# Fitting a nanobody to the edge of a β-sheet

An exposed β-strand poses a double chemical problem: a partner must satisfy its backbone hydrogen bonds while accommodating the greasy and charged side chains around it. Here the strand lay beside a helix in immunity protein 53 of a polymorphic toxin system from Micromonosporaceae. All structures and outcomes described were computed, not measured.

Target sequence: MGWDECLPELLAHLGEMGLVGLVKIDGEREHKPWTVVISGEGLDGASIRVDGNSLDYCLRHAIAALREHFPGELALD

Starting nanobody: QLQLVESGGGLVQAGGSLRLSCTASGFLGDMGWFRQGPGKEREFVASITASGSYTYYADSVKGRFTISRDNAKNTLYLQMNSLKSEDTAVYYCAATTLILPADPLRESNVKYWGKGTRVTVSS

The predicted pose of the binder on its target:
């Protein structure tokens, strides 16, 4: 199951963790029009950003980075 | 205020090796190395993701340079082997507050620059 199919639940989980999630589509960009950003105080001043050609790609990489950097913060079925 | 301090530059003969270090006063996100040769624009050399899981290299240095980081010491490294005269440049440590798991560090994303360390490769 792709993360783009679970986006509302994912965003809700991020909010419950006190994080900020942003998903952007920029139709003015010719390449990598999707952007996902995860930020917030719990990331020690860092922000996760992925630009890509699909939402699923961006979400997969952003969640992987969140798990790698902040293990145990996000549990998804 | 985050500061980046490079060291390890110097004069080396072609075919030789140098190891550059860059110590950060705080730890944030992705880091990398850029360089500026005489009369040239600053160019990307290598970058490494915040966790150290992914590395990226300019084509001109692939196979000869290795980027690494020690997050416990807030230190970034560049091992430079098989040096050529074309590698002569001032090398700059670069850092961002972003974690970019899928992309190399772009100059436009750099938030902090070191003062640079000079590398001269003689024939």
């Amino acid at each position: 199951m792709g993360w783009d199919e679970c986006l509302p639940e994912l965003l809700a989980h991020l909010g419950e963790m006190g994080l900020v999630g942003l998903v952007k589509i920029d139709g003015e960009r010719e390449h990598k029009p999707w952007t996902v950003v995860i930020s917030g105080e719990g990331l020690d001043g860092a922000s996760i950003r992925v630009d890509g050609n699909s939402l699923d790609y961006c979400l997969r990489h952003a969640i992987a980075a969140l798990r790698e950097h902040f293990p145990g913060e996000l549990a998804l079925d | 205020q985050l500061q980046l301090v490079e060291s390890g530059g110097g004069l080396v003969q072609a075919g030789g090796s140098l190891r550059l270090s860059c110590t950060a006063s705080g730890f944030l996100g992705d880091m990398g190395w850029f360089r500026q040769g005489p009369g040239k624009e600053r160019e990307f050399v290598a970058s490494i993701t915040a966790s150290g899981s992914y590395t990226y290299y300019a084509d001109s240095v692939k196979g000869r340079f290795t980027i690494s980081r020690d997050n416990a010491k807030n230190t970034l490294y560049l091992q430079m082997n098989s040096l050529k005269s074309e590698d002569t440049a001032v090398y700059y440590c670069a850092a961002t507050t972003l974690i970019l798991p899928a992309d190399p560090l772009r100059e436009s994303n750099v938030k902090y620059w070191g003062k640079g360390t000079r590398v001269t490769v003689s024939s």

Numbering runs sequentially along each chain, without an antibody scheme. Initially, binder Thr97 and Ile99 paired with the target strand, binder Pro101 and Ala102 lay against the helix, and binder Ser51 and Ser53 hydrogen-bonded to target Glu68. Each variant was made from the parent sequence, the best design at that point.

## 1. I99V + D103E

Predicted binding was far weaker with I99V + D103E. Binder Ile99 had rested against target Ala46, Ile48 and His69, while binder Asp103 formed a salt bridge with target Lys32. With one side chain shortened and the other lengthened, no reliable complex emerged, and neither substitution could be blamed alone.

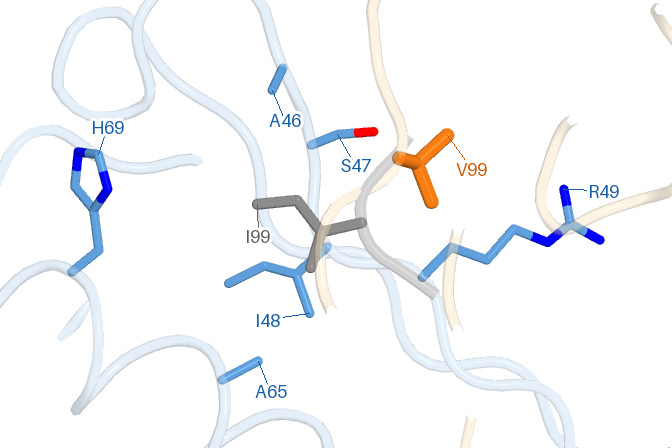
I99V near target Ala46, Ile48 and His69, with the old side chain gray, the new one orange and target residues blue. Each close-up shows one of several predicted models, with close polar atoms joined by dashes; a bond that most other predictions lack is treated as absent in the text.

## 2. A50G + A102G

A50G + A102G was predicted to diminish binding greatly. Binder Ala50 had only grazed target His69, whereas Ala102 leaned on target Tyr57 and His61. Glycine removes a methyl group and loosens the backbone, and either effect might explain why the nanobody's placement became uncertain.

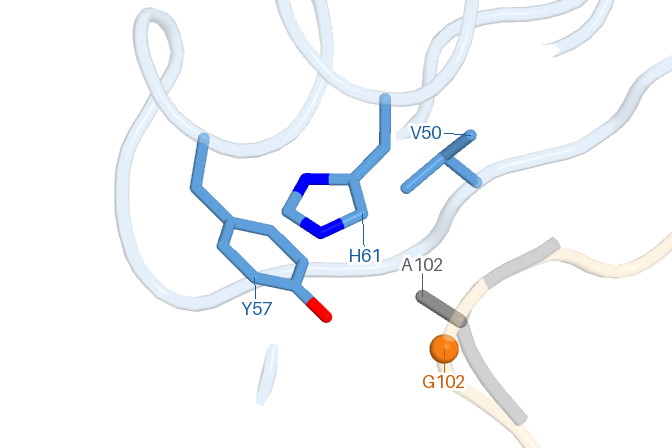
A102G beside target Val50, Tyr57 and His61.

## 3. A102E + R106Q

With A102E + R106Q, predicted binding was weaker. Binder Arg106 had made no consistent contact, so a carboxylate against the rings of target Tyr57 and His61 seemed the likelier cause, although there was no dependable structure to confirm it.

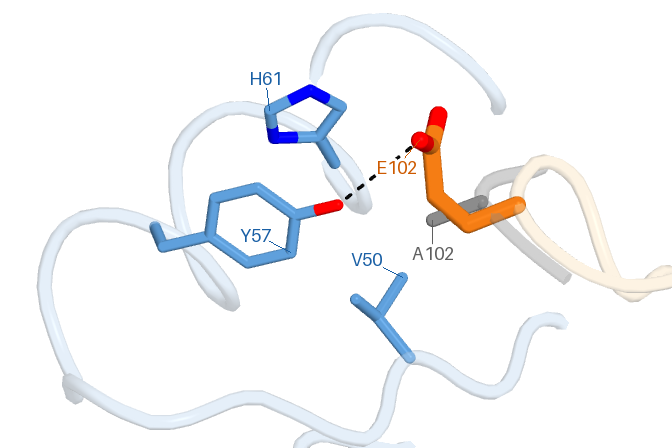
A102E with target Val50, Tyr57 and His61.

## 4. A102V

A102V was predicted to boost binding, and this variant became the parent sequence. Valine met the same target residues, Tyr57 and His61, probably covering their rings with more nonpolar surface. Nearby, binder Ile99 gained contact with target Phe70, while binder Pro101 lost touch with target His61.

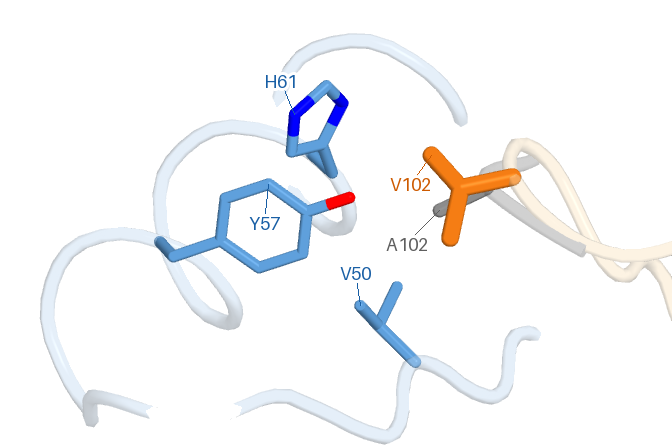
A102V alongside target Val50, Tyr57 and His61.

## 5. S51R + V102Y

S51R + V102Y gave much weaker predicted binding. Binder Ser51 had hydrogen-bonded to target Glu68, and Val102 had fitted against target Tyr57 and His61. Both replacements were considerably larger, so crowding at either site could explain the lack of a convincing complex.

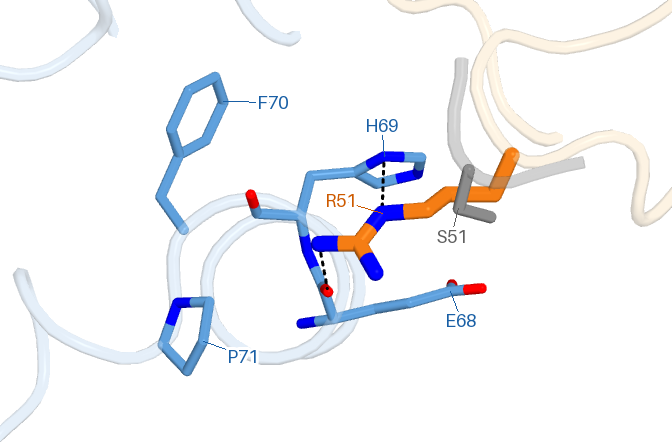
S51R near target Glu68, His69 and Phe70.

## 6. I99T + V102W

Predicted binding was far weaker after I99T + V102W. Threonine brought a hydroxyl where binder Ile99 had touched target Ala46, Ile48, His69 and Phe70, while tryptophan put a double ring in valine's place. Polarity, bulk or both may have left the binding geometry unresolved.

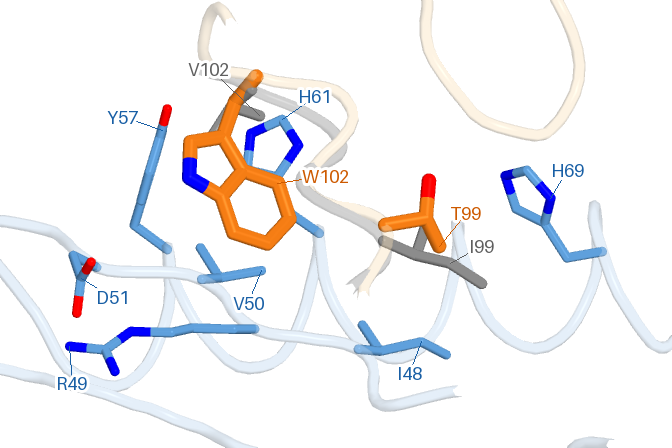
I99T + V102W with target Ile48, Tyr57, His61 and His69.

## 7. S51M + P101Q

S51M + P101Q was predicted to diminish binding. Binder Met51 still touched target Glu68 but lacked serine's hydrogen bond, and Gln101 kept proline's contact with target Ala65 but not Val50. Binder Ile99 also gained target Ser47 while losing His69 and Phe70, suggesting that the loop had shifted.

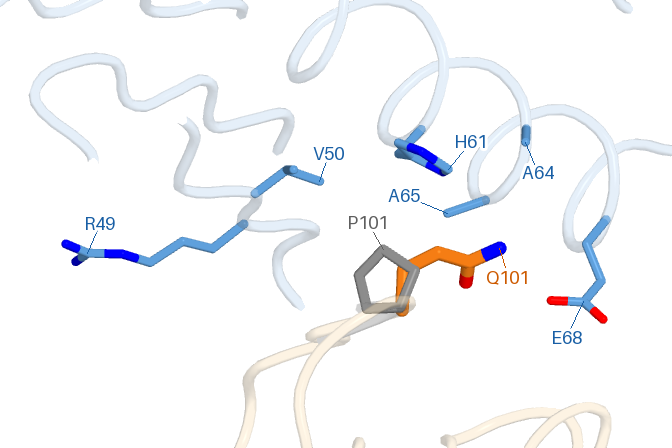
P101Q among target Val50, His61 and Ala65.

## 8. P101M + V102D

The variant P101M + V102D had far weaker predicted binding. Binder Pro101 had covered target Val50 and Ala65, with Val102 against target Tyr57 and His61. No clear arrangement survived, perhaps because the loop lost proline's rigidity or because aspartate is costly to remove from water.

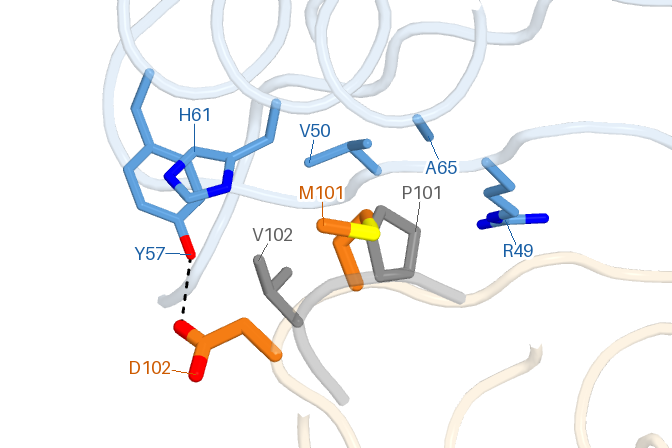
P101M + V102D facing target Val50, Tyr57, His61 and Ala65.

## 9. S51R

On its own, S51R was predicted to diminish binding sharply. Arginine could in principle pair with target Glu68, yet no trustworthy complex formed, suggesting too little room where serine had sat. This substitution was enough to account for variant 5, leaving the effect of V102Y unknown.

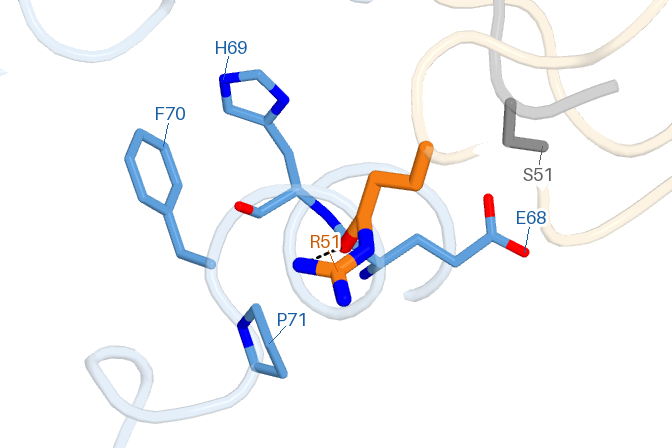
S51R beside target Glu68, His69, Phe70 and Pro71.

## 10. L98W + I99Y

L98W + I99Y made predicted binding much weaker. Binder Leu98 had only brushed target Ser47 and Arg49, but Ile99 had hydrogen-bonded to both through its backbone. The aromatic replacements may have pried the strands apart, though the model was too uncertain to show how.

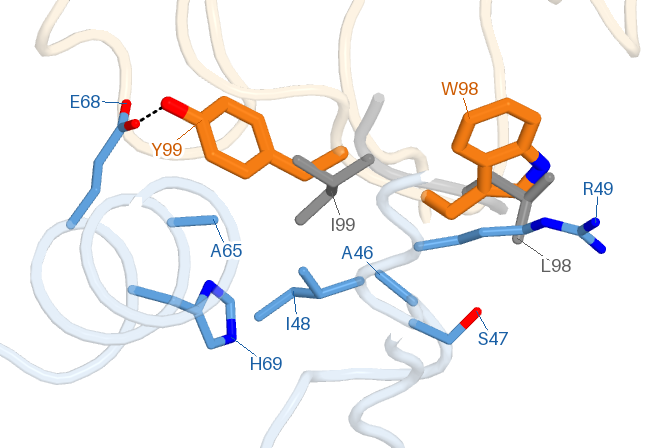
L98W + I99Y along target Ser47, Ile48 and Arg49.

## 11. T97N + P101M

T97N + P101M was predicted to diminish binding severely. Binder Thr97 had bonded to target Ser47 through backbone atoms, which asparagine also has. Losing the proline ring against target Val50 and Ala65 therefore seemed the more plausible reason that no settled complex appeared.

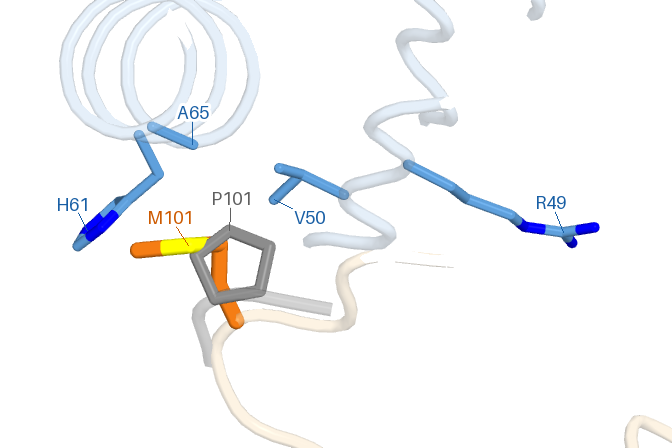
P101M near target Val50, His61 and Ala65.

## 12. A50N + I99Y

For A50N + I99Y, predicted binding was far weaker. Both binder positions had bordered target His69, and enlarging them left no credible placement. Tyrosine at position 99 had now featured in two large losses, hinting at limited space, although it was never tested alone.

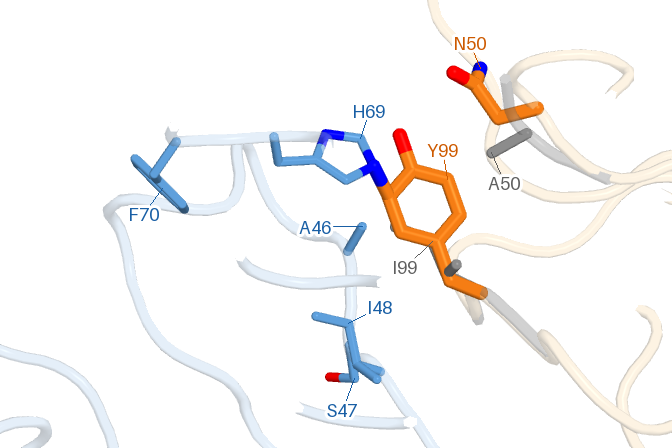
A50N + I99Y around target Ile48, His69 and Phe70.

## 13. L28K + T97N

Predicted binding was stronger with L28K + T97N, and both substitutions entered the parent sequence. Binder Leu28 had lacked a steady partner, whereas Lys28 lay against target Asp44 and formed a salt bridge. Binder Asn97 kept the backbone bond to target Ser47, while binder Phe27 and Ile99 lost contact with target Ala46. The charge pair was the likely benefit, and the tolerance of Asn97 cast further suspicion on P101M in variant 11.

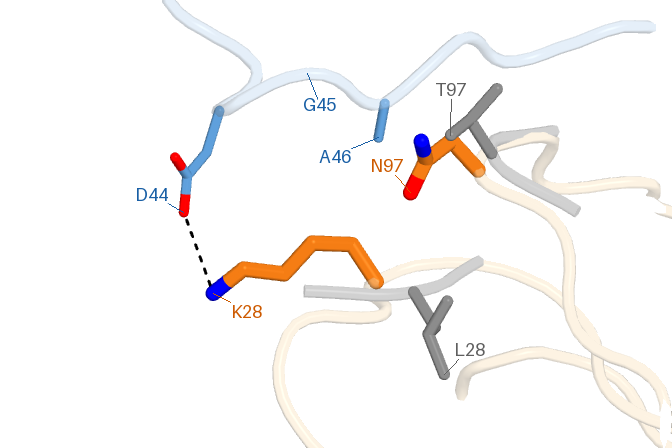
L28K + T97N by target Asp44, Gly45 and Ala46.

## 14. A50T + L98Q

A50T + L98Q left predicted binding essentially unchanged and was not kept. Binder Thr50 pressed on target His69, Gln98 stayed peripheral, and Asp103 gained a hydrogen bond to the backbone of target Asp51. However, binder Lys28 traded target Asp44 for Phe70, and Ser51 lost its hydrogen bond to target Glu68, so gains and losses may have cancelled.

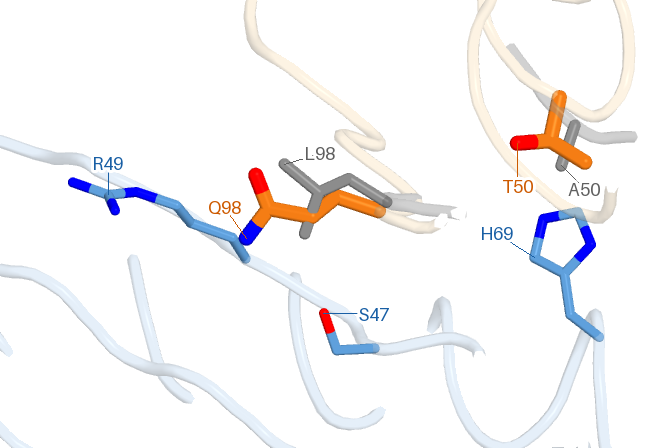
A50T + L98Q with target Ser47, Arg49 and His69.

## 15. L98I + L100M

L98I + L100M was predicted to boost binding and was carried forward. Local contacts did not explain this: binder Ile98 only skimmed the strand, and Met100 touched target Arg49 less than leucine had. The benefit may have been indirect, since binder Arg106 gained a salt bridge to target Asp51, although binder Ser53 lost its bond to target Glu68.

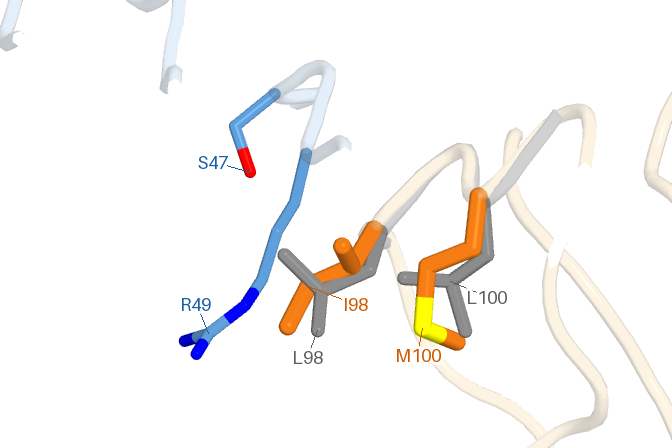
L98I + L100M next to target Ser47 and Arg49.

## 16. S51G + I98L

Predicted binding held about level with S51G + I98L, so the parent sequence stayed. Both positions made only glancing contacts before and after. Binder Ser53 regained target Glu68 and binder Ile99 regained target Ala46, without evident benefit. The Ser51 hydroxyl thus appeared dispensable here.

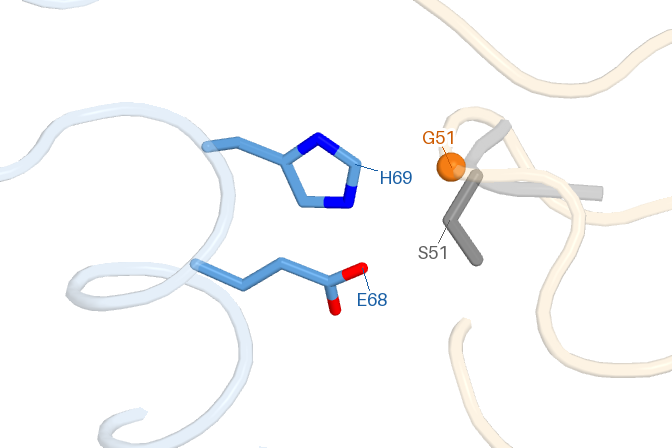
S51G near target Glu68 and His69.

## 17. I99D

I99D alone was predicted to diminish binding drastically. Isoleucine had nestled among target Ile48, His69 and Phe70, and aspartate yielded no reliable complex. Its backbone could offer the same hydrogen bonds, so the probable cause was exchanging hydrophobic packing for a poorly solvated charge.

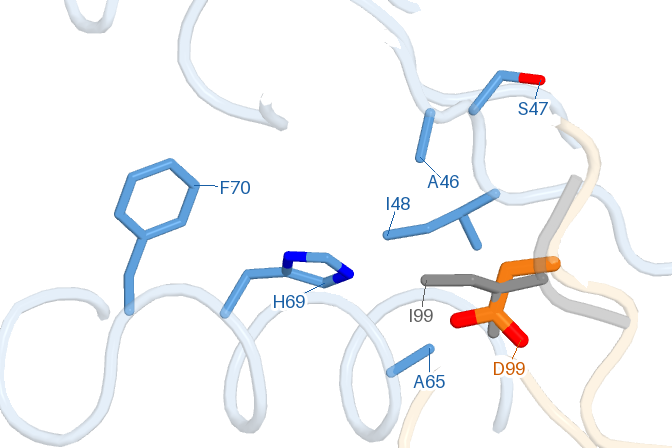
I99D among target Ile48, His69 and Phe70.

## 18. Y54N + N109D

Y54N + N109D gave stronger predicted binding and became the parent sequence. Binder position 54 had no lasting target contact in either form. Binder Asn109 had none either, but the similarly sized Asp109 formed a salt bridge with target Arg49, making the added charge the likelier contributor.

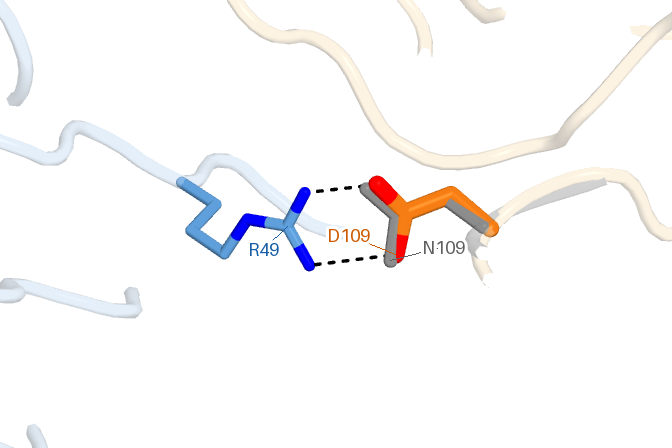
N109D with target Arg49.

## 19. A50R + N97I

With A50R + N97I, predicted binding was weaker. Binder Arg50 made fuller contact with target His69, and Ile97 preserved the backbone bond to target Ser47. The cost may have arisen elsewhere: binder Asp109 lost its salt bridge to target Arg49, Asp103 its bond to target Asp51, and Lys28 its contact with target Ala46.

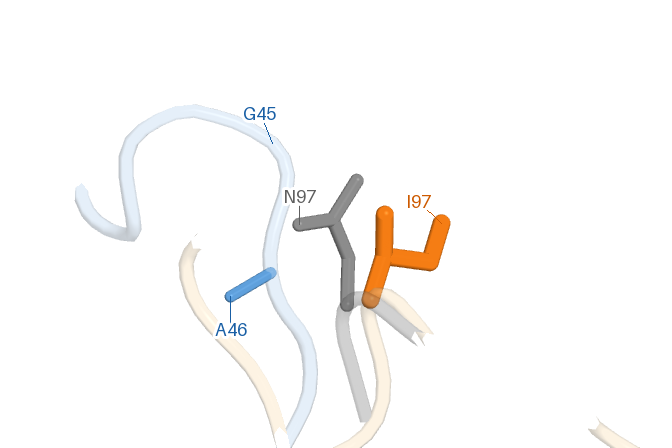
N97I beside target Gly45 and Ala46.

## What this target wants from a binder

The best design was variant 18, carrying L28K + Y54N + T97N + L98I + L100M + A102V + N109D. Its interface was modelled with confidence, and its predicted binding was far stronger than the starting nanobody's.

Final sequence: QLQLVESGGGLVQAGGSLRLSCTASGFKGDMGWFRQGPGKEREFVASITASGSNTYYADSVKGRFTISRDNAKNTLYLQMNSLKSEDTAVYYCAATNIIMPVDPLRESDVKYWGKGTRVTVSS

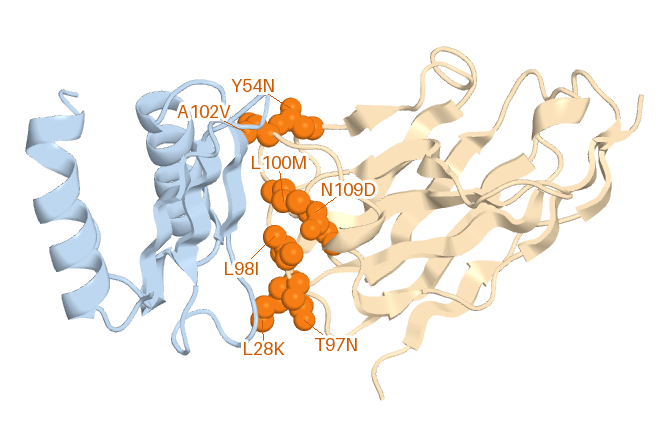
The whole final complex, with the target pale blue, the binder pale orange and side chains that differ from the start as orange spheres.

The predictions favored backbone pairing from binder positions 97 and 99 to target Ser47 and Arg49, supported by compact nonpolar side chains. These were Ile99 against target Ile48, His69 and Phe70, Pro101 against target Val50, His61 and Ala65, and Val102 against target Tyr57 and His61. Only the valine's benefit was isolated by a single substitution.

Around that core, they favored complementary charges, with binder Lys28, Asp103, Arg106 and Asp109 meeting target Asp44, Lys32, Asp51 and Arg49, respectively. They argued most directly against aspartate at binder position 99 and arginine at 51, where small residues sufficed. Paired substitutions suggested, less firmly, avoiding other replacements of Ile99, the loss of Pro101, and glycine, acids or tryptophan at position 102.